# A nanobody against PilZ

An arginine on a loop of PilZ, a type IV pilus assembly protein from Gammaproteobacteria, offers a binder both a charged tip to pair with and a long flank to lie against. It borders the strands where this 124-residue nanobody is modelled to sit. All structures and effects on binding described here come from computation, and none from a laboratory test.

Target sequence: MGLPRGAGIINLPIKDKTTLYASYMPFIKGGAIFVPTPRQYKLGEEVFVVLTLPDDAERIPLTGKVVWVNHRSQGQRPAGFGLQLVGEQGDIARRKIEAQLGGSLQSDKPTYTL

Starting nanobody: QVQLQESGGGLVQAGGSLRLSCATSTHLSSDYSMAWFRQAPGKEREFVAVLWGDDGRTDYANSVKNRFTISRDNAKNTVYLQMNSLKPEDTAVYYCAAFNLPPRGLIIGSLSNWGQGTQVTVSS

Predicted starting complex, target first:
Amino acid sequence: MGLPRGAGIINLPIKDKTTLYASYMPFIKGGAIFVPTPRQYKLGEEVFVVLTLPDDAERIPLTGKVVWVNHRSQGQRPAGFGLQLVGEQGDIARRKIEAQLGGSLQSDKPTYTL
Amino acid sequence: QVQLQESGGGLVQAGGSLRLSCATSTHLSSDYSMAWFRQAPGKEREFVAVLWGDDGRTDYANSVKNRFTISRDNAKNTVYLQMNSLKPEDTAVYYCAAFNLPPRGLIIGSLSNWGQGTQVTVSS
Repeated sequence: MGLPRGAGIINLPIKDKTTLYASYMPFIKGGAIFVPTPRQYKLGEEVFVVLTLPDDAERIPLTGKVVWVNHRSQGQRPAGFGLQLVGEQGDIARRKIEAQLGGSLQSDKPTYTL
Repeated sequence: QVQLQESGGGLVQAGGSLRLSCATSTHLSSDYSMAWFRQAPGKEREFVAVLWGDDGRTDYANSVKNRFTISRDNAKNTVYLQMNSLKPEDTAVYYCAAFNLPPRGLIIGSLSNWGQGTQVTVSS
């Protein structure tokens, strides 16, 4: 058992609306954003994500907890975790994401999660 | 790995000021971003301020805008958080963090550890 590690800061630059659609989890209360990674995370683990959205240079520092885990890549669902969008920064992110997705929020095309 | 030590907290009356310091274990590279977070009792840790390493811009949580200023002194390997017009709602343990942002498409955990933080208590 090694020394305890603090929470890492994860860079998540989402460059296009197709990836944004696949990453967004509107079925989670307040919304969540999926972070693809081969590193394993546990439900409830605290994480810090710097989110950048398509066509928007503003970085959104997000803090919160893991609320979803894909343990391994399967089909178009990569390994990774979902970060719930909470608090002031989470609300900013959710509003910006939903504004960009617009009608795509109602799409039934596959995502990284559901 | 960057080691970080917060200091400068204390008890202060509402309306008062404090300056927090974050000493780093190595020279502050202009490529490192520096950030402050806080955690009030019974609440989750929340973002306060960031000084982005790549372009030097700053961003603040809305609750602290125009009251708090983040800055760095590269000669002293120190990052500061100047806190003015303090409110009881600012009572928390404050933590600093240092990190690099990797190239597009990579996820890199910062090697910064959450330290002990520095307690700020704002009395009414």

Both chains are numbered sequentially, with no antibody numbering scheme. Substitutions are always in the binder, and each candidate is built on the running best and compared with it.

## CDR2 and the flanks of CDR3

What is the effect of S112L on binding?

Prediction: Positive. The binder's Ser112, in CDR3, only grazes the target's Ala7, whereas leucine lies against Ala7, Gly8 and Ile9. A larger nonpolar side chain probably covers this oily stretch better than a small hydroxyl can. S112L is carried forward.

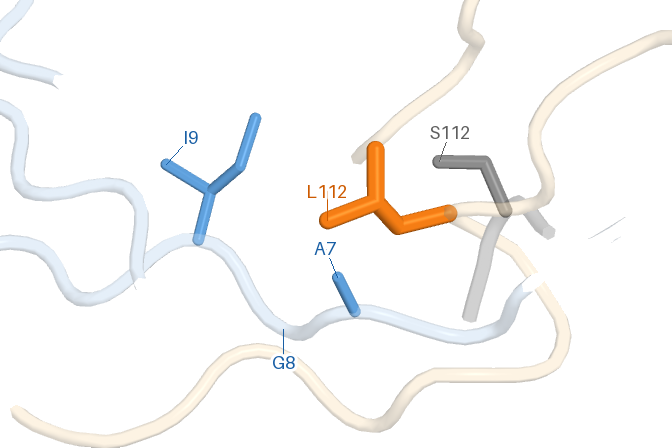
S112L beside the target's Ala7, Gly8 and Ile9, with the old side chain gray, the new one orange and target residues blue. Dashes in these pictures mark polar contacts in a single prediction; the discussion ignores those that don't recur across predictions.

If only variants that improve binding are worth making, does W52Y qualify?

Prediction: It doesn't; binding drops sharply. Trp52, in CDR2, rests against the target's Val50 and Arg59, and with tyrosine no reliable complex emerges. The broad indole may cover both the valine and the arginine's flank in a way that a single ring cannot.

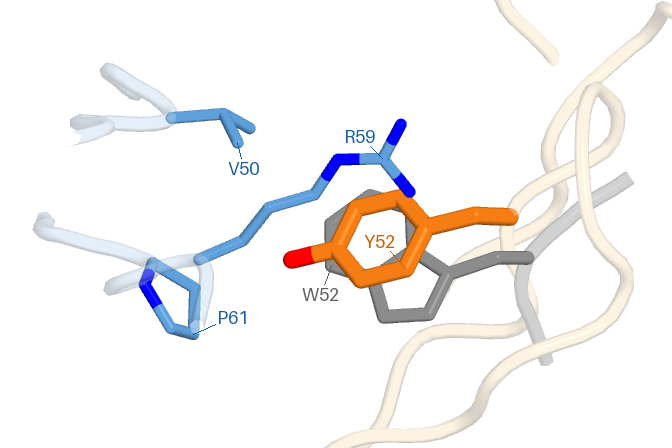
W52Y with the target's Val50, Arg59 and Pro61.

What affinity change is expected for L112V?

Prediction: None to speak of. Valine keeps the contact with the target's Ile9 but gives up Ala7 and Gly8. Meanwhile the binder's Ser110 gains packing against Ile9 and a hydrogen bond to its backbone, which may compensate. Leucine stays.

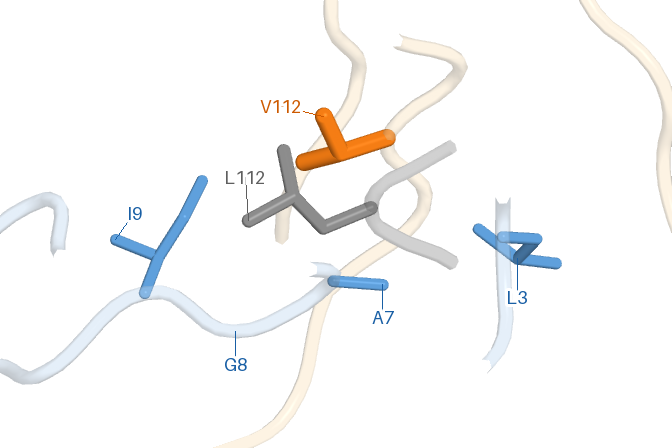
L112V with the target's Leu3, Ala7, Gly8 and Ile9.

Would F99L be preferred over the running best?

Prediction: No, the running best binds far better. Phe99, in CDR3, leans on the target's Ile9, and the leucine candidate has no dependable placement. Both side chains are hydrophobic, so the ring's size or flat shape seems to matter.

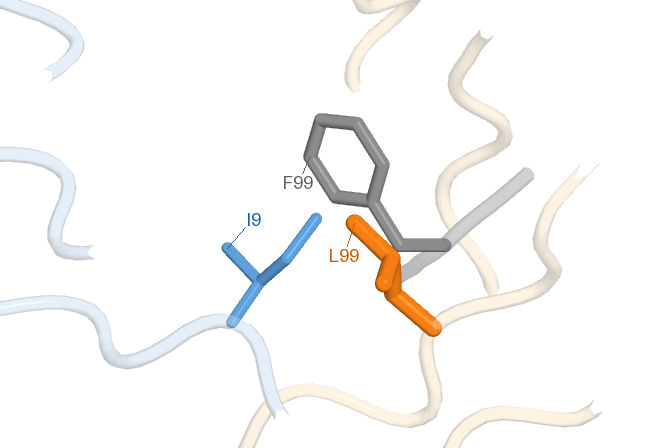
F99L next to the target's Ile9.

If the binder carried R104N, would its binding get stronger?

Prediction: No, it would stay about the same. Arg104, in CDR3, only brushes the target's Pro13, and asparagine finds no lasting partner. There is apparently little here to lose, and arginine remains.

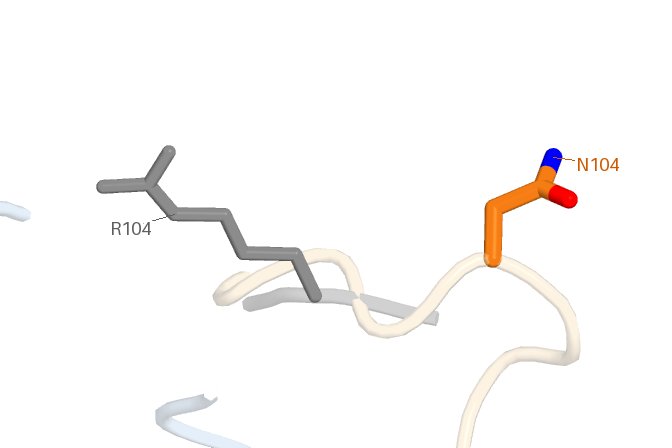
R104N, with the old binder laid onto the new pose and no target residue near enough to draw.

What is the combined effect of L106R and L112D?

Prediction: Negative. Leu106 had a light touch on the target's Ile10, and Leu112 covered Ala7 through Ile9; neither charged replacement holds a contact. The binder shifts, and its Asp55 gains a salt bridge with the target's Arg59. Lost nonpolar packing is a plausible cause, though the substitutions cannot be judged separately.

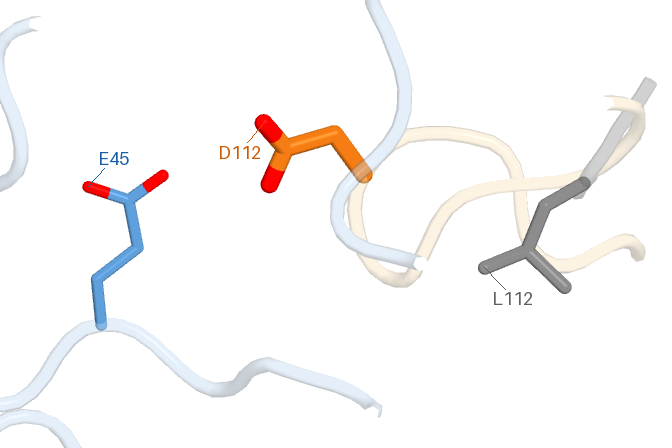
L112D and the target's Glu45, with the old binder laid onto the new pose.

## The middle of CDR3

With improved binding as the requirement, does the combination of I107Y, I108Y and S110G qualify?

Prediction: It qualifies; binding goes up. Ile107 only skimmed the target's Ile10, while Tyr107 pairs backbone to backbone with Asn11. Ile108 and Ser110 had no consistent partners in this comparison; now Tyr108 lies against the target's Ile10 and Thr37, and Gly110 grazes Ala7 and Gly8.

The pose shifts, adding a hydrogen bond from the backbone of the binder's Gly105 to Asn11 and a salt bridge from its Asp55 to Arg59. The loop may fit the target's strand better, but no single substitution can be credited. All three are carried forward.

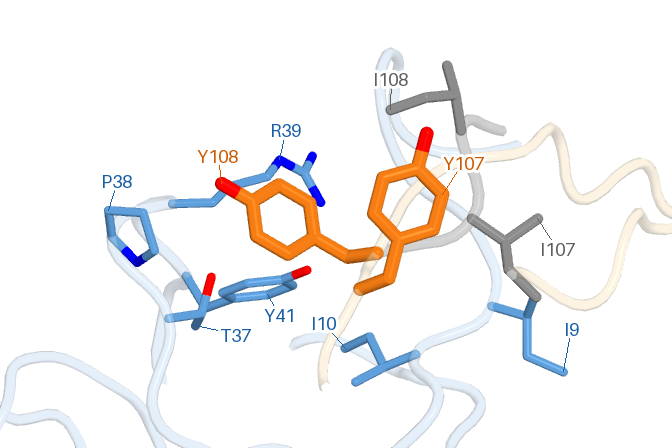
I107Y and I108Y with the target's Ile9, Ile10, Thr37, Pro38, Arg39 and Tyr41, the old binder laid onto the new pose.

How is affinity expected to change with L101Q?

Prediction: A large decrease. Leu101 sits against the target's Val50, whereas glutamine makes only glancing contact with Asn11 and Arg59. The binder's Gly105 loses its bond to Asn11, and its Arg57 comes close to the like-charged Arg59. A polar amide is probably a poor substitute for leucine against valine's methyl groups.

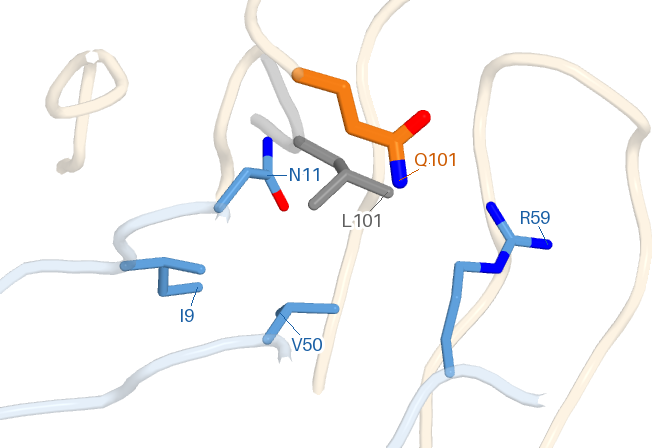
L101Q among the target's Ile9, Asn11, Val50 and Arg59.

Would a candidate with N100F, L101R and Y107E be preferred for engaging the target?

Prediction: No, the running best binds far better. Asn100 had no regular partner, Leu101 met the target's Val50, and Tyr107 made a backbone bond with Asn11. The candidate yields no trustworthy pose. Putting a charge in place of Leu101 is a suspect, given the glutamine result, but the other substitutions may contribute.

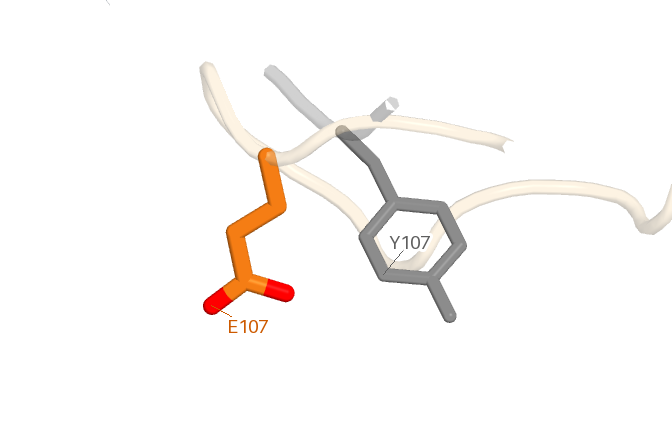
Y107E, with no target residue close enough to draw.

Would D55K, L101G and G105N together strengthen binding?

Prediction: No, it would weaken greatly, and the binder's placement becomes uncertain. Lysine reverses the charge that paired with the target's Arg59, glycine removes the side chain that met Val50, and asparagine restricts a flexible backbone that bonded to Asn11. Any of these could be responsible.

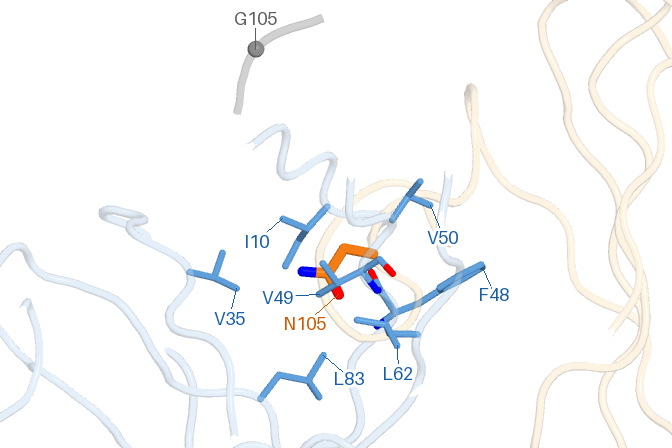
G105N with the target's Ile10, Val35, Phe48, Val49, Val50, Leu62 and Leu83, the variant laid onto the earlier design's pose.

In a word or two, what do Y108P and L112D do to binding?

Prediction: Strongly negative. Proline loses the contacts Tyr108 made with the target's Ile10 and Thr37. Leu112, which in the running best now meets the target's Phe48, gives way to an aspartate against Gly8. The binder moves, losing its Asp55 salt bridge and Gly105 hydrogen bond. Proline may distort the loop and aspartate may be ill suited to nonpolar surroundings, but neither effect is isolated.

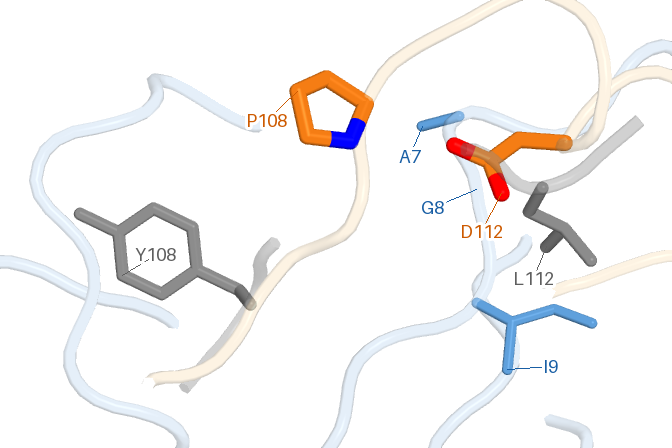
Y108P and L112D with the target's Ala7, Gly8 and Ile9, the old binder laid onto the new pose.

Does Y108E qualify as a variant that improves binding?

Prediction: It doesn't; binding is flat. Glutamate trades tyrosine's packing on the target's Ile10 and Thr37 for a faint touch on Ile9 and Ile10. The ring therefore seems dispensable, and is unlikely to explain the earlier three-substitution gain alone. Tyrosine stays.

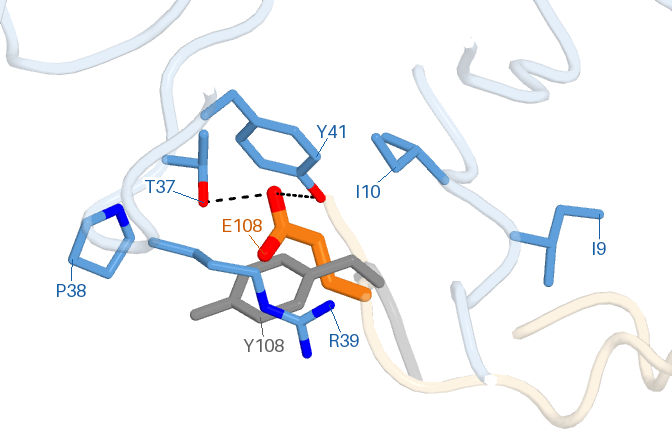
Y108E near the target's Ile9, Ile10, Thr37, Pro38, Arg39 and Tyr41.

## Around the target's Val50 and Ile10

What affinity change is expected from W52Q with R104E?

Prediction: A large decrease, with no credible pose. Glutamate might have relieved the repulsion between the binder's Arg104 and the target's nearby Lys15, but glutamine removes the indole from Val50 and Arg59. The earlier single substitutions point toward position 52 as the cause, although R104E is not tried alone.

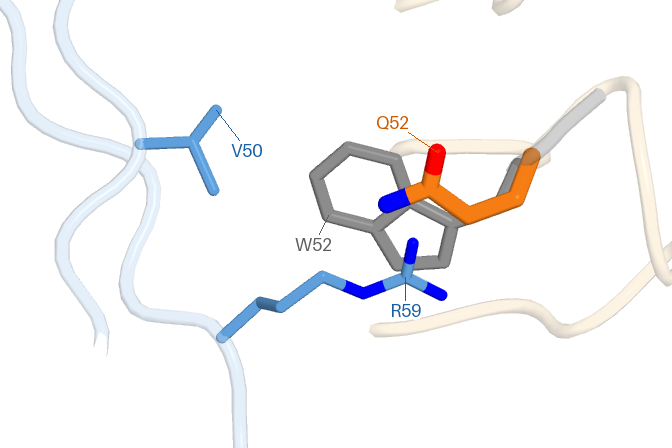
W52Q with the target's Val50 and Arg59, the variant laid onto the earlier design's pose.

Would L106N, Y108I and G109I together be preferred over the running best?

Prediction: No, the running best binds better. Leu106 lightly touched the target's Ile10 through Pro13, Val35 and Pro36; asparagine instead hydrogen-bonds to the Pro36 backbone. Ile108 keeps Ile10 and exchanges Thr37 for Arg39. Where Gly109 skimmed Gly8 and Ile9, isoleucine packs against Ile9 and pairs with its backbone.

These new contacts do not explain the decline. Losing Leu106's diffuse contact, or the bond between the binder's Gly105 and the target's Asn11, may outweigh them.

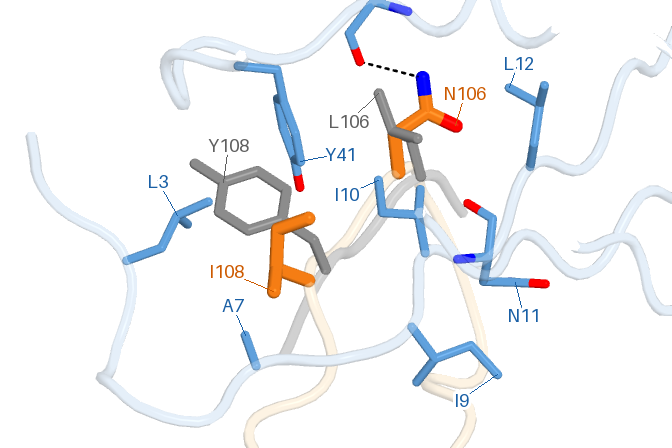
L106N and Y108I with the target's Leu3, Ala7, Ile9, Ile10, Asn11, Leu12, Pro36 and Tyr41.

If the binder carried W52V, would it hold the target more tightly?

Prediction: No, binding would weaken greatly. Valine is nonpolar but much too short to match tryptophan's reach across the target's Val50 and Arg59, and no convincing complex forms. As with tyrosine and glutamine, the smaller surface probably matters.

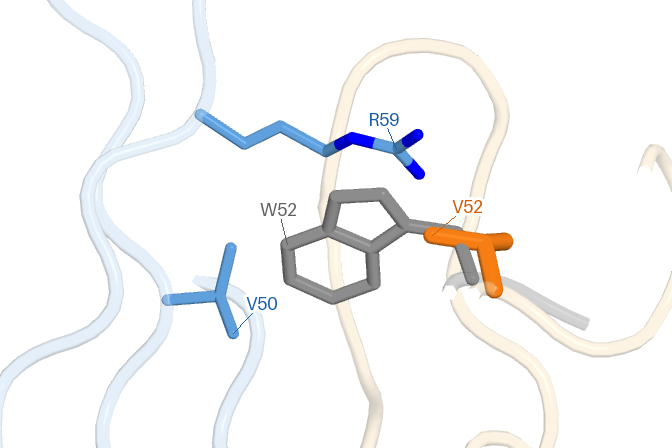
W52V with the target's Val50 and Arg59, the variant laid onto the earlier design's pose.

What is the joint effect of N100Y and G109E?

Prediction: Positive. Tyr100, like the asparagine before it, has no stable target contact. Glu109 goes well beyond glycine's light touch on Gly8 and Ile9, lying against the target's Ile10 and Arg39 and hydrogen-bonding to Thr37 and Tyr41. Its carboxylate suits those hydroxyl-bearing residues.

The pose shifts, and the binder's Glu44 gains a salt bridge with the target's Lys65. Leu106 takes over from Gly105 in bonding to Asn11, and Tyr107 replaces Tyr108 against Ile10. Glu109 is the more visible contributor, but Tyr100 could help shape the loop. Both are kept.

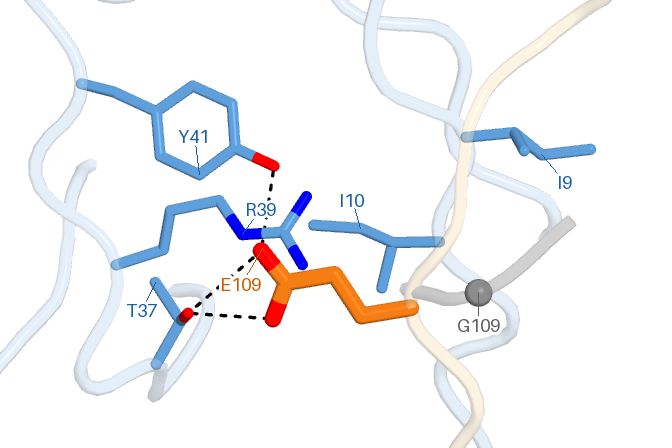
G109E with the target's Ile9, Ile10, Thr37, Arg39 and Tyr41.

## The whole interface

The best design overall carries N100Y, I107Y, I108Y, G109E, S110G and S112L. It is predicted to bind far better than the starting nanobody, and its interface is modelled with confidence.

Final nanobody: QVQLQESGGGLVQAGGSLRLSCATSTHLSSDYSMAWFRQAPGKEREFVAVLWGDDGRTDYANSVKNRFTISRDNAKNTVYLQMNSLKPEDTAVYYCAAFYLPPRGLYYEGLLNWGQGTQVTVSS

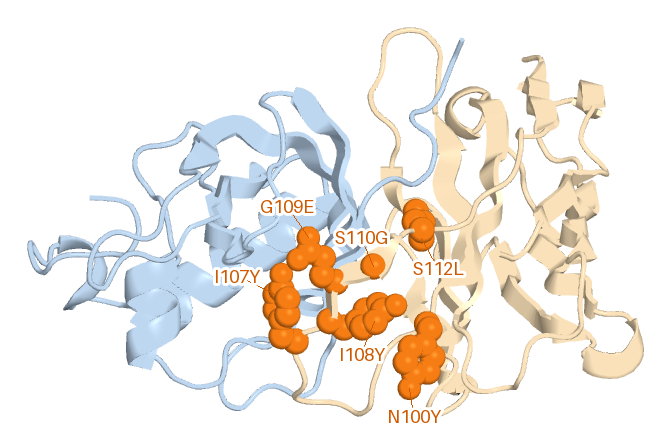
The final complex, with the target pale blue, the binder pale orange and side chains that differ from the start as orange spheres.

The predictions favor a hydrophobic center: the binder's Trp52 across the target's Val50 and Arg59, Phe99 against Ile9 and Phe48, and Leu101 against Val50 and Asn11. Position 112 favors leucine or valine beside Ile9.

They also favor a CDR3 whose backbone hydrogen-bonds to the target's Ala7, Ile9 and Asn11, with Tyr107 against Ile10 and Leu12 and Glu109 reaching Thr37 and Tyr41, although these residues are supported only in combinations. The binder's Asp54 and Asp55 supply negative charge for the target's Arg59. Its framework, never varied, adds Phe37 and Phe47 for packing, and Glu44 and Arg45 for salt bridges to the target's Lys65 and Glu46.

Binder positions 104 and 108 appear more forgiving, accepting asparagine and glutamate respectively. The predictions argue against smaller side chains at 52 and 99 and polar ones at 101 and, less certainly, against aspartate at 112, proline at 108 or a positive charge at 55.